User: The target is a DUF7668 domain-containing protein from Acinetobacter.

Target sequence: MNDNLKSLYDEGPQAIPSIWRNTIFEIVEACKNYDIGSYNQIKGIVSIDTDNFEEIISDINTYGEFLISLPDQTWESSQCIWKGDSCWHVFIDLFTISEGKSDLILFLTVEIDKNNSFSFNVNNFYVP

Starting nanobody, numbered sequentially: QVQLQESGGGLVQAGGSLRLSCVASGRTLSTEKIVWFRQAPGKERKFVAAILEDLTPYAESVKGRFTISRDNAKNTVHLQMNSLKPEDTAVYYCHSRDSDTKEHYWGKGTQVTVSS

Co-folded model of the target and the binder:
Amino acid sequence: MNDNLKSLYDEGPQAIPSIWRNTIFEIVEACKNYDIGSYNQIKGIVSIDTDNFEEIISDINTYGEFLISLPDQTWESSQCIWKGDSCWHVFIDLFTISEGKSDLILFLTVEIDKNNSFSFNVNNFYVP
Amino acid sequence: QVQLQESGGGLVQAGGSLRLSCVASGRTLSTEKIVWFRQAPGKERKFVAAILEDLTPYAESVKGRFTISRDNAKNTVHLQMNSLKPEDTAVYYCHSRDSDTKEHYWGKGTQVTVSS
Repeated sequence: MNDNLKSLYDEGPQAIPSIWRNTIFEIVEACKNYDIGSYNQIKGIVSIDTDNFEEIISDINTYGEFLISLPDQTWESSQCIWKGDSCWHVFIDLFTISEGKSDLILFLTVEIDKNNSFSFNVNNFYVP
Repeated sequence: QVQLQESGGGLVQAGGSLRLSCVASGRTLSTEKIVWFRQAPGKERKFVAAILEDLTPYAESVKGRFTISRDNAKNTVHLQMNSLKPEDTAVYYCHSRDSDTKEHYWGKGTQVTVSS
């Protein structure tokens, strides 16, 4: 029941709140499947054009492994950090066919508007 | 010592075709993901196509025109490029990552130039 909404504004890393998890799963599925159409239909997504989506896909493919669907294990280690100005930085541990848990991280930004609606913007895929 | 080498680039008129090859020495490609990237002058390197077993994803800009395939007997991956457009002009690189060592291997690239 309680999804840690109060702790989202605390300093330092927090667990990913349950209310973001389905949206993040859908983001990873669309990127895993190279599917910009599905990506741009995700509720709360900041829309992406073809050129920027191809940059995301290029980052994933530079890592050199194929992603798998996010397993529930990711929620044990993935983190978000309140940055002020209605904004969180979100870091999602990703999983690949050959590795299981990988070094590859999804970095995205979540913002909240005055109506308490969340928007999700993918920044990049990278290895820390 | 692992090396990747691309070949098959060249100058071609729009609407034409080219077939690129990526040959590996020092490792077997049959169990590894092989990725083709391209880089136009002044632009960032962009994904084109990849192959791992029967998985062959493509960038949206090349779907239906390019086909990636593997010849395990020759330890070679091919990129068949049909219906070429001037915007396909780039240096094409093949890439592999060793899943055990995590090392990345890049070829030196092959130039594709598509004239209108």

Model: All structures and outcomes here are computed rather than measured, and may not reflect real binding.

User: Is the Leu55Ile, Ser99Glu variant an improvement over the starting binder?

Model: No, it's a large predicted step backward, with no reliable pose. The binder's Leu55 rests on the target's Phe66, while its Ser99 grazes the target's Glu65 and Ser98. A new negative charge beside Glu65 may be repelled, though either substitution could be responsible.

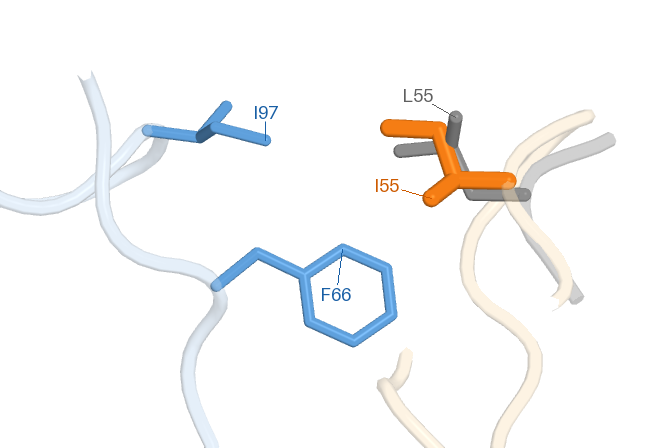
Leu55Ile near the target's Phe66 and Ile97, with old side chains gray, new ones orange and target residues blue. Each close-up shows one of several predicted models, with close polar atoms joined by dashes; some don't hold up in repeat predictions, and the text doesn't count them.

User: Are Lys33Leu, Pro57Ile and Arg97Tyr likely to make the binder stickier?

Model: No, likely far less sticky, and the complex becomes uncertain. In the template, the best design so far, Lys33 hydrogen-bonds to the target's Asn61 and Glu65 backbone, and Arg97 forms salt bridges with its Glu65 and Glu99. The binder's Pro57 lies against the target's Tyr34 and Phe66. Removing both positive charges near an acidic patch may be costly.

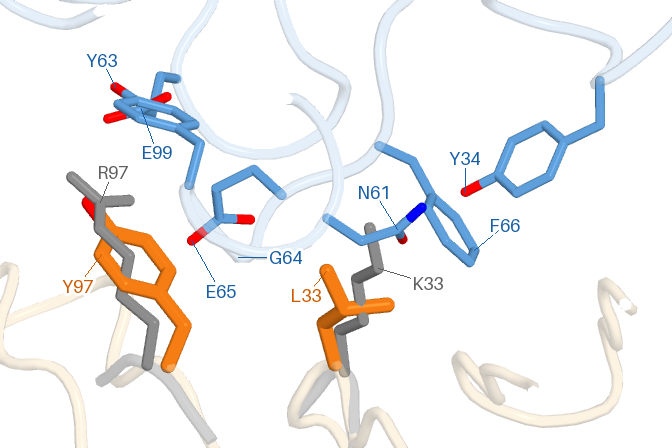
Arg97Tyr and Lys33Leu, overlaid on the template's pose, near the target's Asn61, Glu65 and Glu99.

User: If we swap in Leu55Asp and Ser99Tyr, does the binder hold on any differently?

Model: Yes, it's predicted to lose hold badly, with no clear placement. Aspartate puts a charge where the binder's leucine meets the target's Phe66 ring, and tyrosine may crowd the target's Glu65 and Ser98.

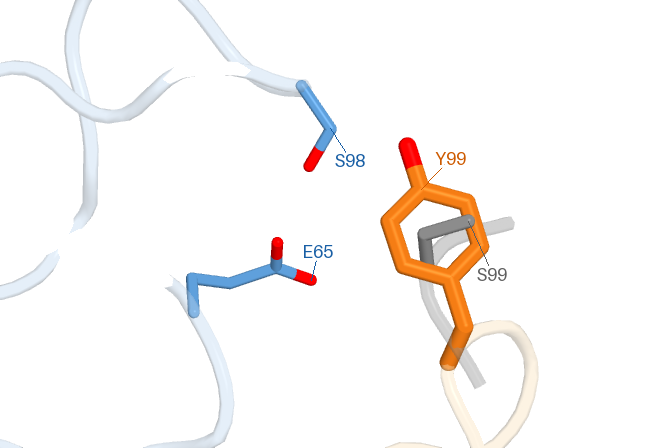
Ser99Tyr beside the target's Glu65 and Ser98.

User: Consider Lys33Ile, His95Ala and Ser99Tyr. Do they raise, lower or preserve binding?

Model: They lower predicted binding sharply, leaving no dependable pose. Isoleucine cannot make the side-chain hydrogen bonds of the binder's Lys33, and alanine shortens His95, which only brushes the target's Asn61, Thr62 and Gly64. The bulky Tyr99 is also a suspect again.

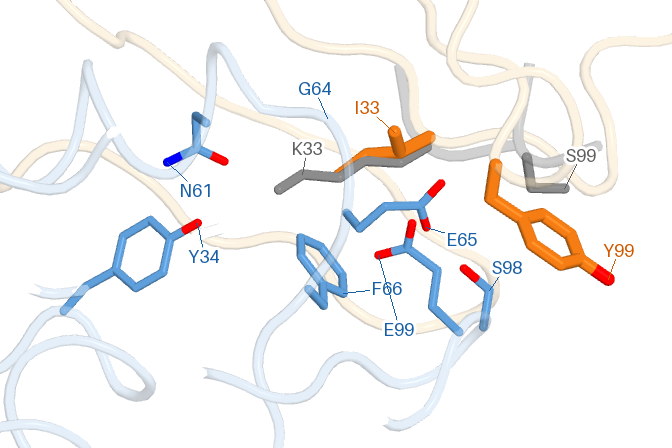
Lys33Ile and Ser99Tyr, overlaid on the template's pose, near the target's Asn61, Glu65 and Ser98.

User: What's the binding outcome of Leu52Gln, Leu55Arg and Glu103Ile?

Model: A predicted improvement, so this becomes the template. The binder's Gln52 and Arg55 both keep the leucines' contact with the target's Phe66, and Arg55 adds a hydrogen bond to the backbone of the target's Lys32. Arginine's long stem and polar tip plausibly suit both jobs, though the credit can't be separated. Binder position 103 has no steady contact before or after.

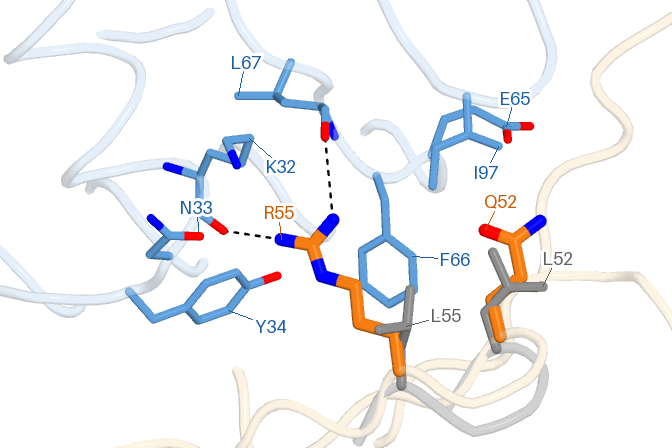
Leu55Arg and Leu52Gln near the target's Lys32 and Phe66.

User: Is the Lys33Ala, Arg55Leu variant an improvement over the template?

Model: No, it's a major predicted setback, without a trustworthy pose. The binder gives up the side chains that hydrogen-bond to the target's Asn61 and Lys32 backbone, and losing both together may be too much.

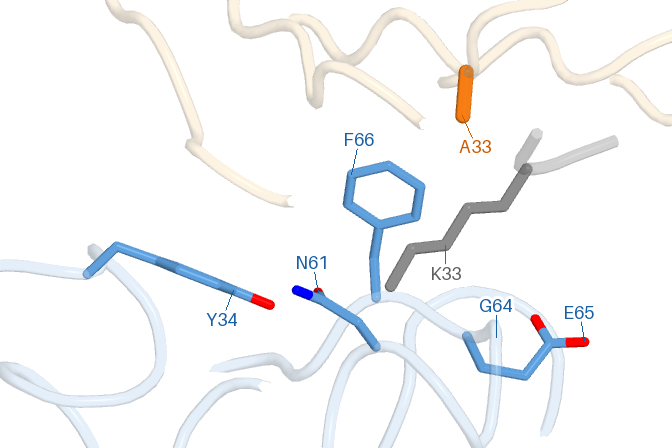
Lys33Ala near the target's Asn61, Glu65 and Phe66.

User: Are Leu29Ile, Pro57Gly and Arg97Met likely to make it stickier?

Model: Yes, likely stickier, and all three carry forward. The binder's Met97 keeps arginine's packing on the target's Tyr63 and Gly64 but loses the salt bridges and hydrogen bonds. Its Gly57 only skims the target's Tyr34 and Phe66, Ile29 has no steady contact, and Arg55 loses its backbone bond.

Meanwhile, the binder's Lys33 and Val35 settle against the target's Asn61, and Lys33 bonds to the target's Tyr63 backbone. That repacking may compensate, but the contacts don't fully explain the gain.

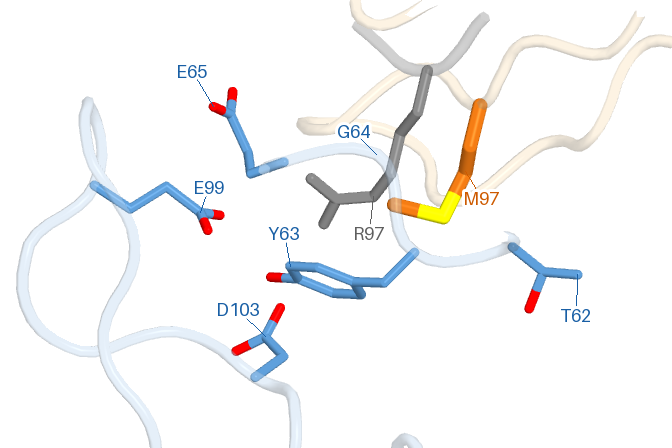
Arg97Met near the target's Tyr63, Gly64, Glu65 and Glu99.

User: With Lys33Ser, Ala50Ser and Arg55Phe, does it hold on any differently?

Model: Yes, its predicted hold is far weaker, and no pose is convincing. Serine is probably too short to replace the binder's Lys33 along the target's Asn61 to Phe66 stretch. Ala50Ser puts a hydroxyl by the target's Phe66, and Arg55Phe replaces a flexible chain touching the target's Ile97 with a rigid ring.

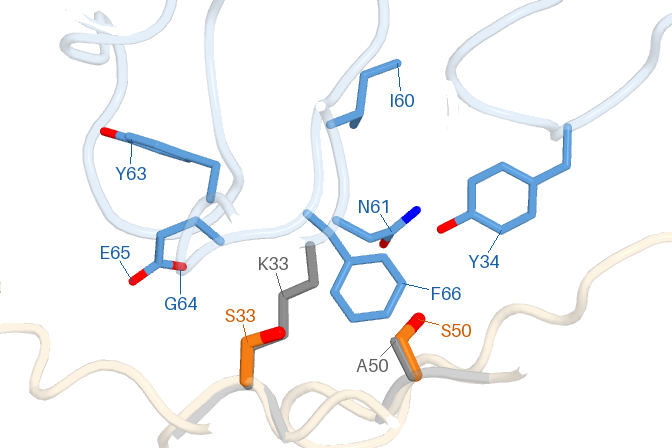
Lys33Ser and Ala50Ser, overlaid on the template's pose, near the target's Asn61 and Phe66.

User: Consider Lys33Asn, Met97Gln and Ser99Asn. Is binding raised, lowered or preserved?

Model: Greatly lowered in the prediction, with the placement unresolved. The three amides replace binder residues with distinct roles: Lys33 bonds to the target's Asn61, Met97 covers its Tyr63 and Gly64, and Ser99 now bonds to its Glu65. Amides can hydrogen-bond too, but may lack the right reach or shape.

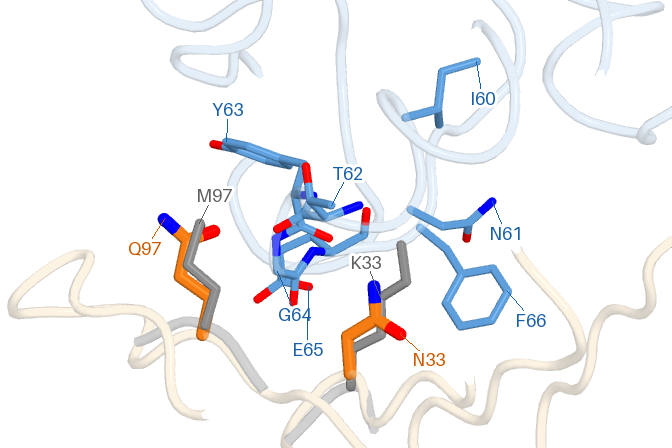
Lys33Asn and Met97Gln, overlaid on the template's pose, near the target's Asn61, Tyr63 and Gly64.

User: What's the binding outcome of Ala50Lys and Met97Leu?

Model: A steep predicted reduction, with no credible pose. The binder's Ala50 sits against the target's Phe66, probably leaving little room for a long, charged lysine. Branched leucine may also fit the target's Tyr63 and Gly64 less well than methionine.

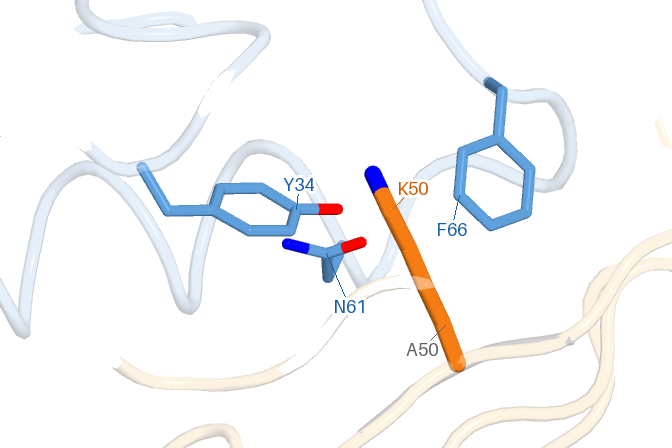
Ala50Lys, overlaid on the template's pose, near the target's Tyr34, Asn61 and Phe66.

User: Is the Tyr58Met, His95Ser, Met97Thr variant an improvement?

Model: No, it's predicted to be much worse. The binder's Thr97 still touches the target's Gly64 but no longer its Tyr63, and Ser95 loses histidine's contact with the target's Thr62. Binder position 58 grazes the target's Tyr34 either way. New bonds to the target's Leu67 and Tyr34 backbones apparently can't offset the thinner packing.

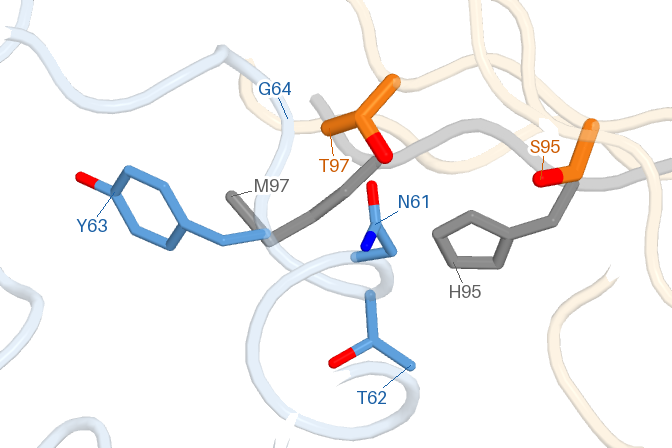
Met97Thr and His95Ser near the target's Thr62, Tyr63 and Gly64.

User: Are Glu32Val and Glu53Leu likely to make it stickier?

Model: Yes, likely stickier, giving a new template. Neither binder position steadily touches the target before or after, but the binder's Arg55 gains hydrogen bonds to the target's Lys32 and Leu67 backbones, despite nearing Lys32's positive charge. Shedding two negative charges may suit this acidic target or let the binder's loops settle differently.

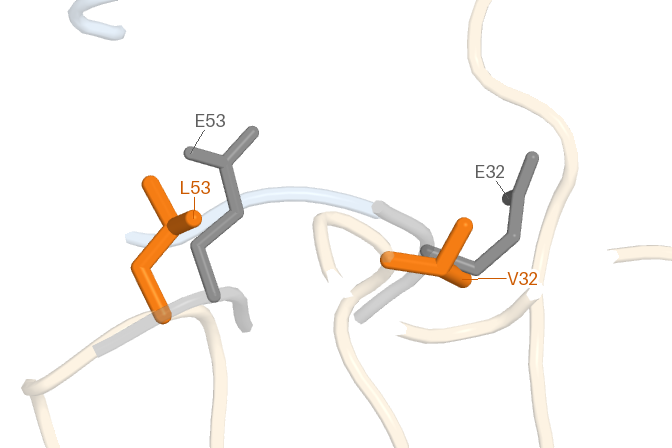
Glu53Leu and Glu32Val, with no target residue close enough to be drawn.

User: If we swap in Val35Ile, Arg55Asp and Lys102Phe, does the hold change?

Model: Yes, it's expected to weaken drastically, and the pose becomes unreliable. Aspartate can't donate the hydrogen bonds of the binder's Arg55, and phenylalanine can't replace Lys102's salt bridges to the target's Glu99 and Asp103. Both losses plausibly matter more than enlarging Val35, which only brushes the target's Asn61.

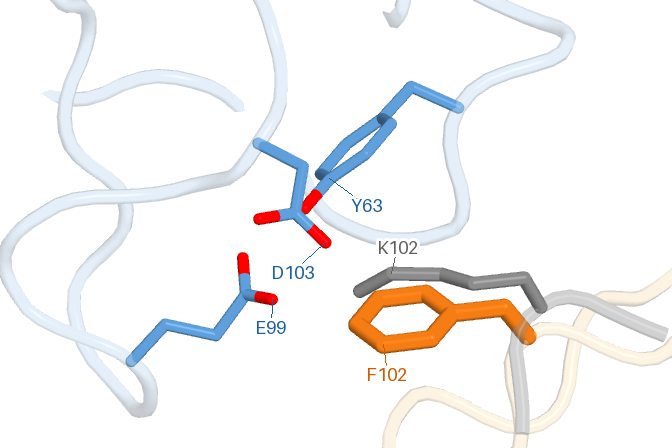
Lys102Phe, overlaid on the template's pose, near the target's Tyr63, Glu99 and Asp103.

User: Consider Thr31Asp and Met97Arg. Do they raise, lower or preserve binding?

Model: They lower predicted binding, so the template stays. The binder's Arg97 regains hydrogen bonds to the target's Tyr63 and salt bridges to its Glu65 and Glu99. However, the binder's Lys33 loses its packing on Asn61 and its bond to the Tyr63 backbone, so the two long side chains may compete. The binder's Asp31 also brings negative charge to the target's Ser98, where threonine made no steady contact.

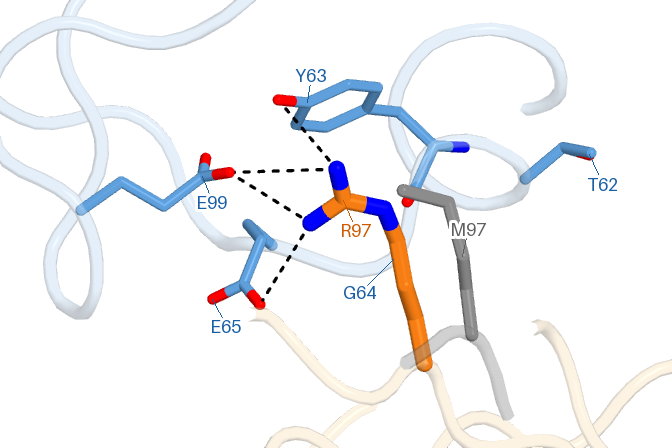
Met97Arg near the target's Tyr63, Glu65 and Glu99.

User: What's the binding outcome of Lys33Ala, Arg55Lys and Thr56Leu?

Model: A large predicted reduction, with no settled pose. Alanine gives up the hydrogen bonds of the binder's Lys33. Lysine keeps Arg55's charge but may not bridge the target's Lys32 and Leu67 backbones as arginine's broad tip does. The binder's Thr56 has only a glancing contact with the target's Phe66 to lose.

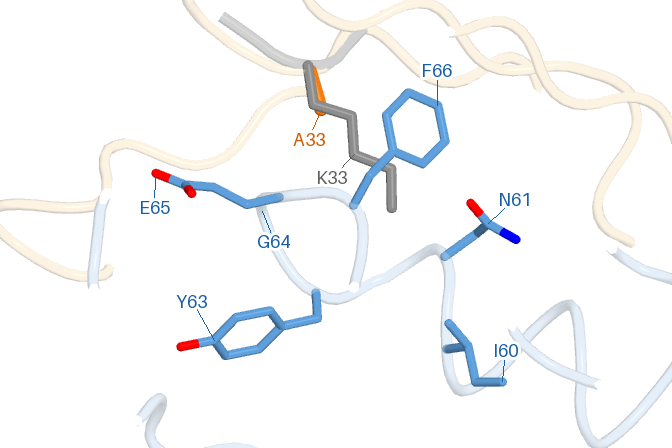
Lys33Ala, overlaid on the template's pose, near the target's Asn61, Tyr63 and Phe66.

User: Is the Lys33Tyr, Tyr58Trp, Ser99Arg variant an improvement?

Model: No, it's a big predicted step backward, and the complex is ill-defined. All three add bulk, which may crowd the interface. Tyrosine replaces the binder's slender Lys33 along the target's Asn61 to Phe66 stretch, tryptophan enlarges a residue grazing the target's Tyr34, and arginine replaces the small serine bonded to the target's Glu65.

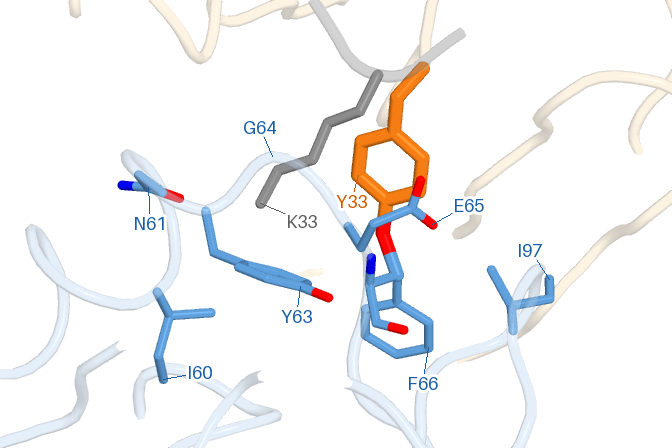
Lys33Tyr near the target's Asn61, Glu65 and Phe66.

User: Are Gln52Arg and Arg55Leu likely to make it stickier?

Model: No, likely much less sticky. The binder's Arg52 gains a salt bridge to the target's Glu65 but loses glutamine's bond to the Phe66 backbone. Its Leu55 still touches Phe66 but drops the bonds to the target's Lys32 and Leu67. Those backbone bonds seem worth more here than the new charge pair.

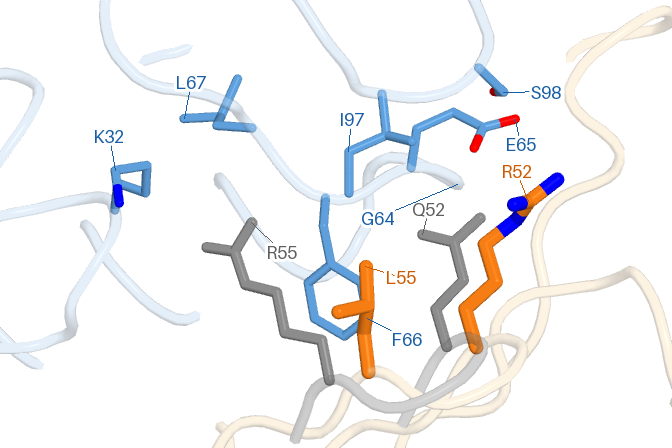
Gln52Arg and Arg55Leu near the target's Lys32, Glu65, Phe66 and Leu67.

User: If we swap in Lys33Ala and Met97Arg, does it hold on any differently?

Model: Yes, it's predicted to hold on better, and both are kept. The binder's Ala33 retains only the contact with the target's Phe66, while Arg97 adds hydrogen bonds to the target's Tyr63 and salt bridges to its Glu65 and Glu99. The binder's Gln52 also reaches the target's Ile97 and Ser98.

Alanine may relieve competition with Arg97, although Thr31Asp clouds the comparison with the earlier Met97Arg step. Both earlier Lys33Ala variants also removed the binder's Arg55, so alanine may depend on having both arginines.

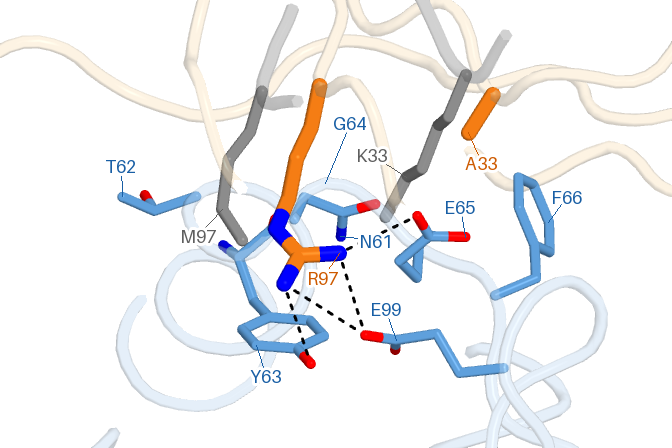
Met97Arg and Lys33Ala near the target's Tyr63, Glu65, Phe66 and Glu99.

User: Which design comes out best?

Model: That one, with a confidently modelled interface and far better predicted binding than the start. It carries Leu29Ile, Glu32Val, Lys33Ala, Leu52Gln, Glu53Leu, Leu55Arg, Pro57Gly and Glu103Ile, with position 97 back to arginine.

Its sequence: QVQLQESGGGLVQAGGSLRLSCVASGRTISTVAIVWFRQAPGKERKFVAAIQLDRTGYAESVKGRFTISRDNAKNTVHLQMNSLKPEDTAVYYCHSRDSDTKIHYWGKGTQVTVSS

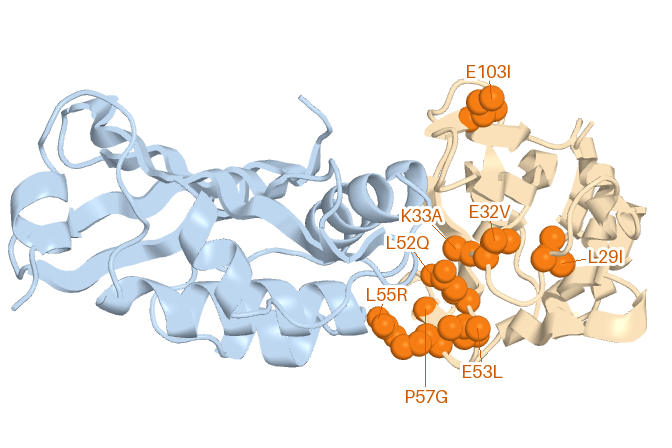
The whole final complex, with the target pale blue, the binder pale orange and side chains that differ from the start as orange spheres.

User: What does this target want from a binder?

Model: The predictions favor surrounding the target's Phe66 with small side chains at binder positions 33 and 50, plus Gln52 and Arg55, which both pack and bond to target backbone. They favor positive charge from the binder's Arg97 and Lys102 facing the target's Glu65, Glu99 and Asp103. Methionine also serves at 97 alongside Lys33. The framework's aromatic Phe37 and Phe47, never varied, cover the target's helix around Asn61.

The predictions disfavor replacing the binder's Arg55, enlarging its Ala50 or Ser99, shortening position 97, and adding acidic residues near the interface. Since every step combines substitutions, these preferences are inferences about residues working together.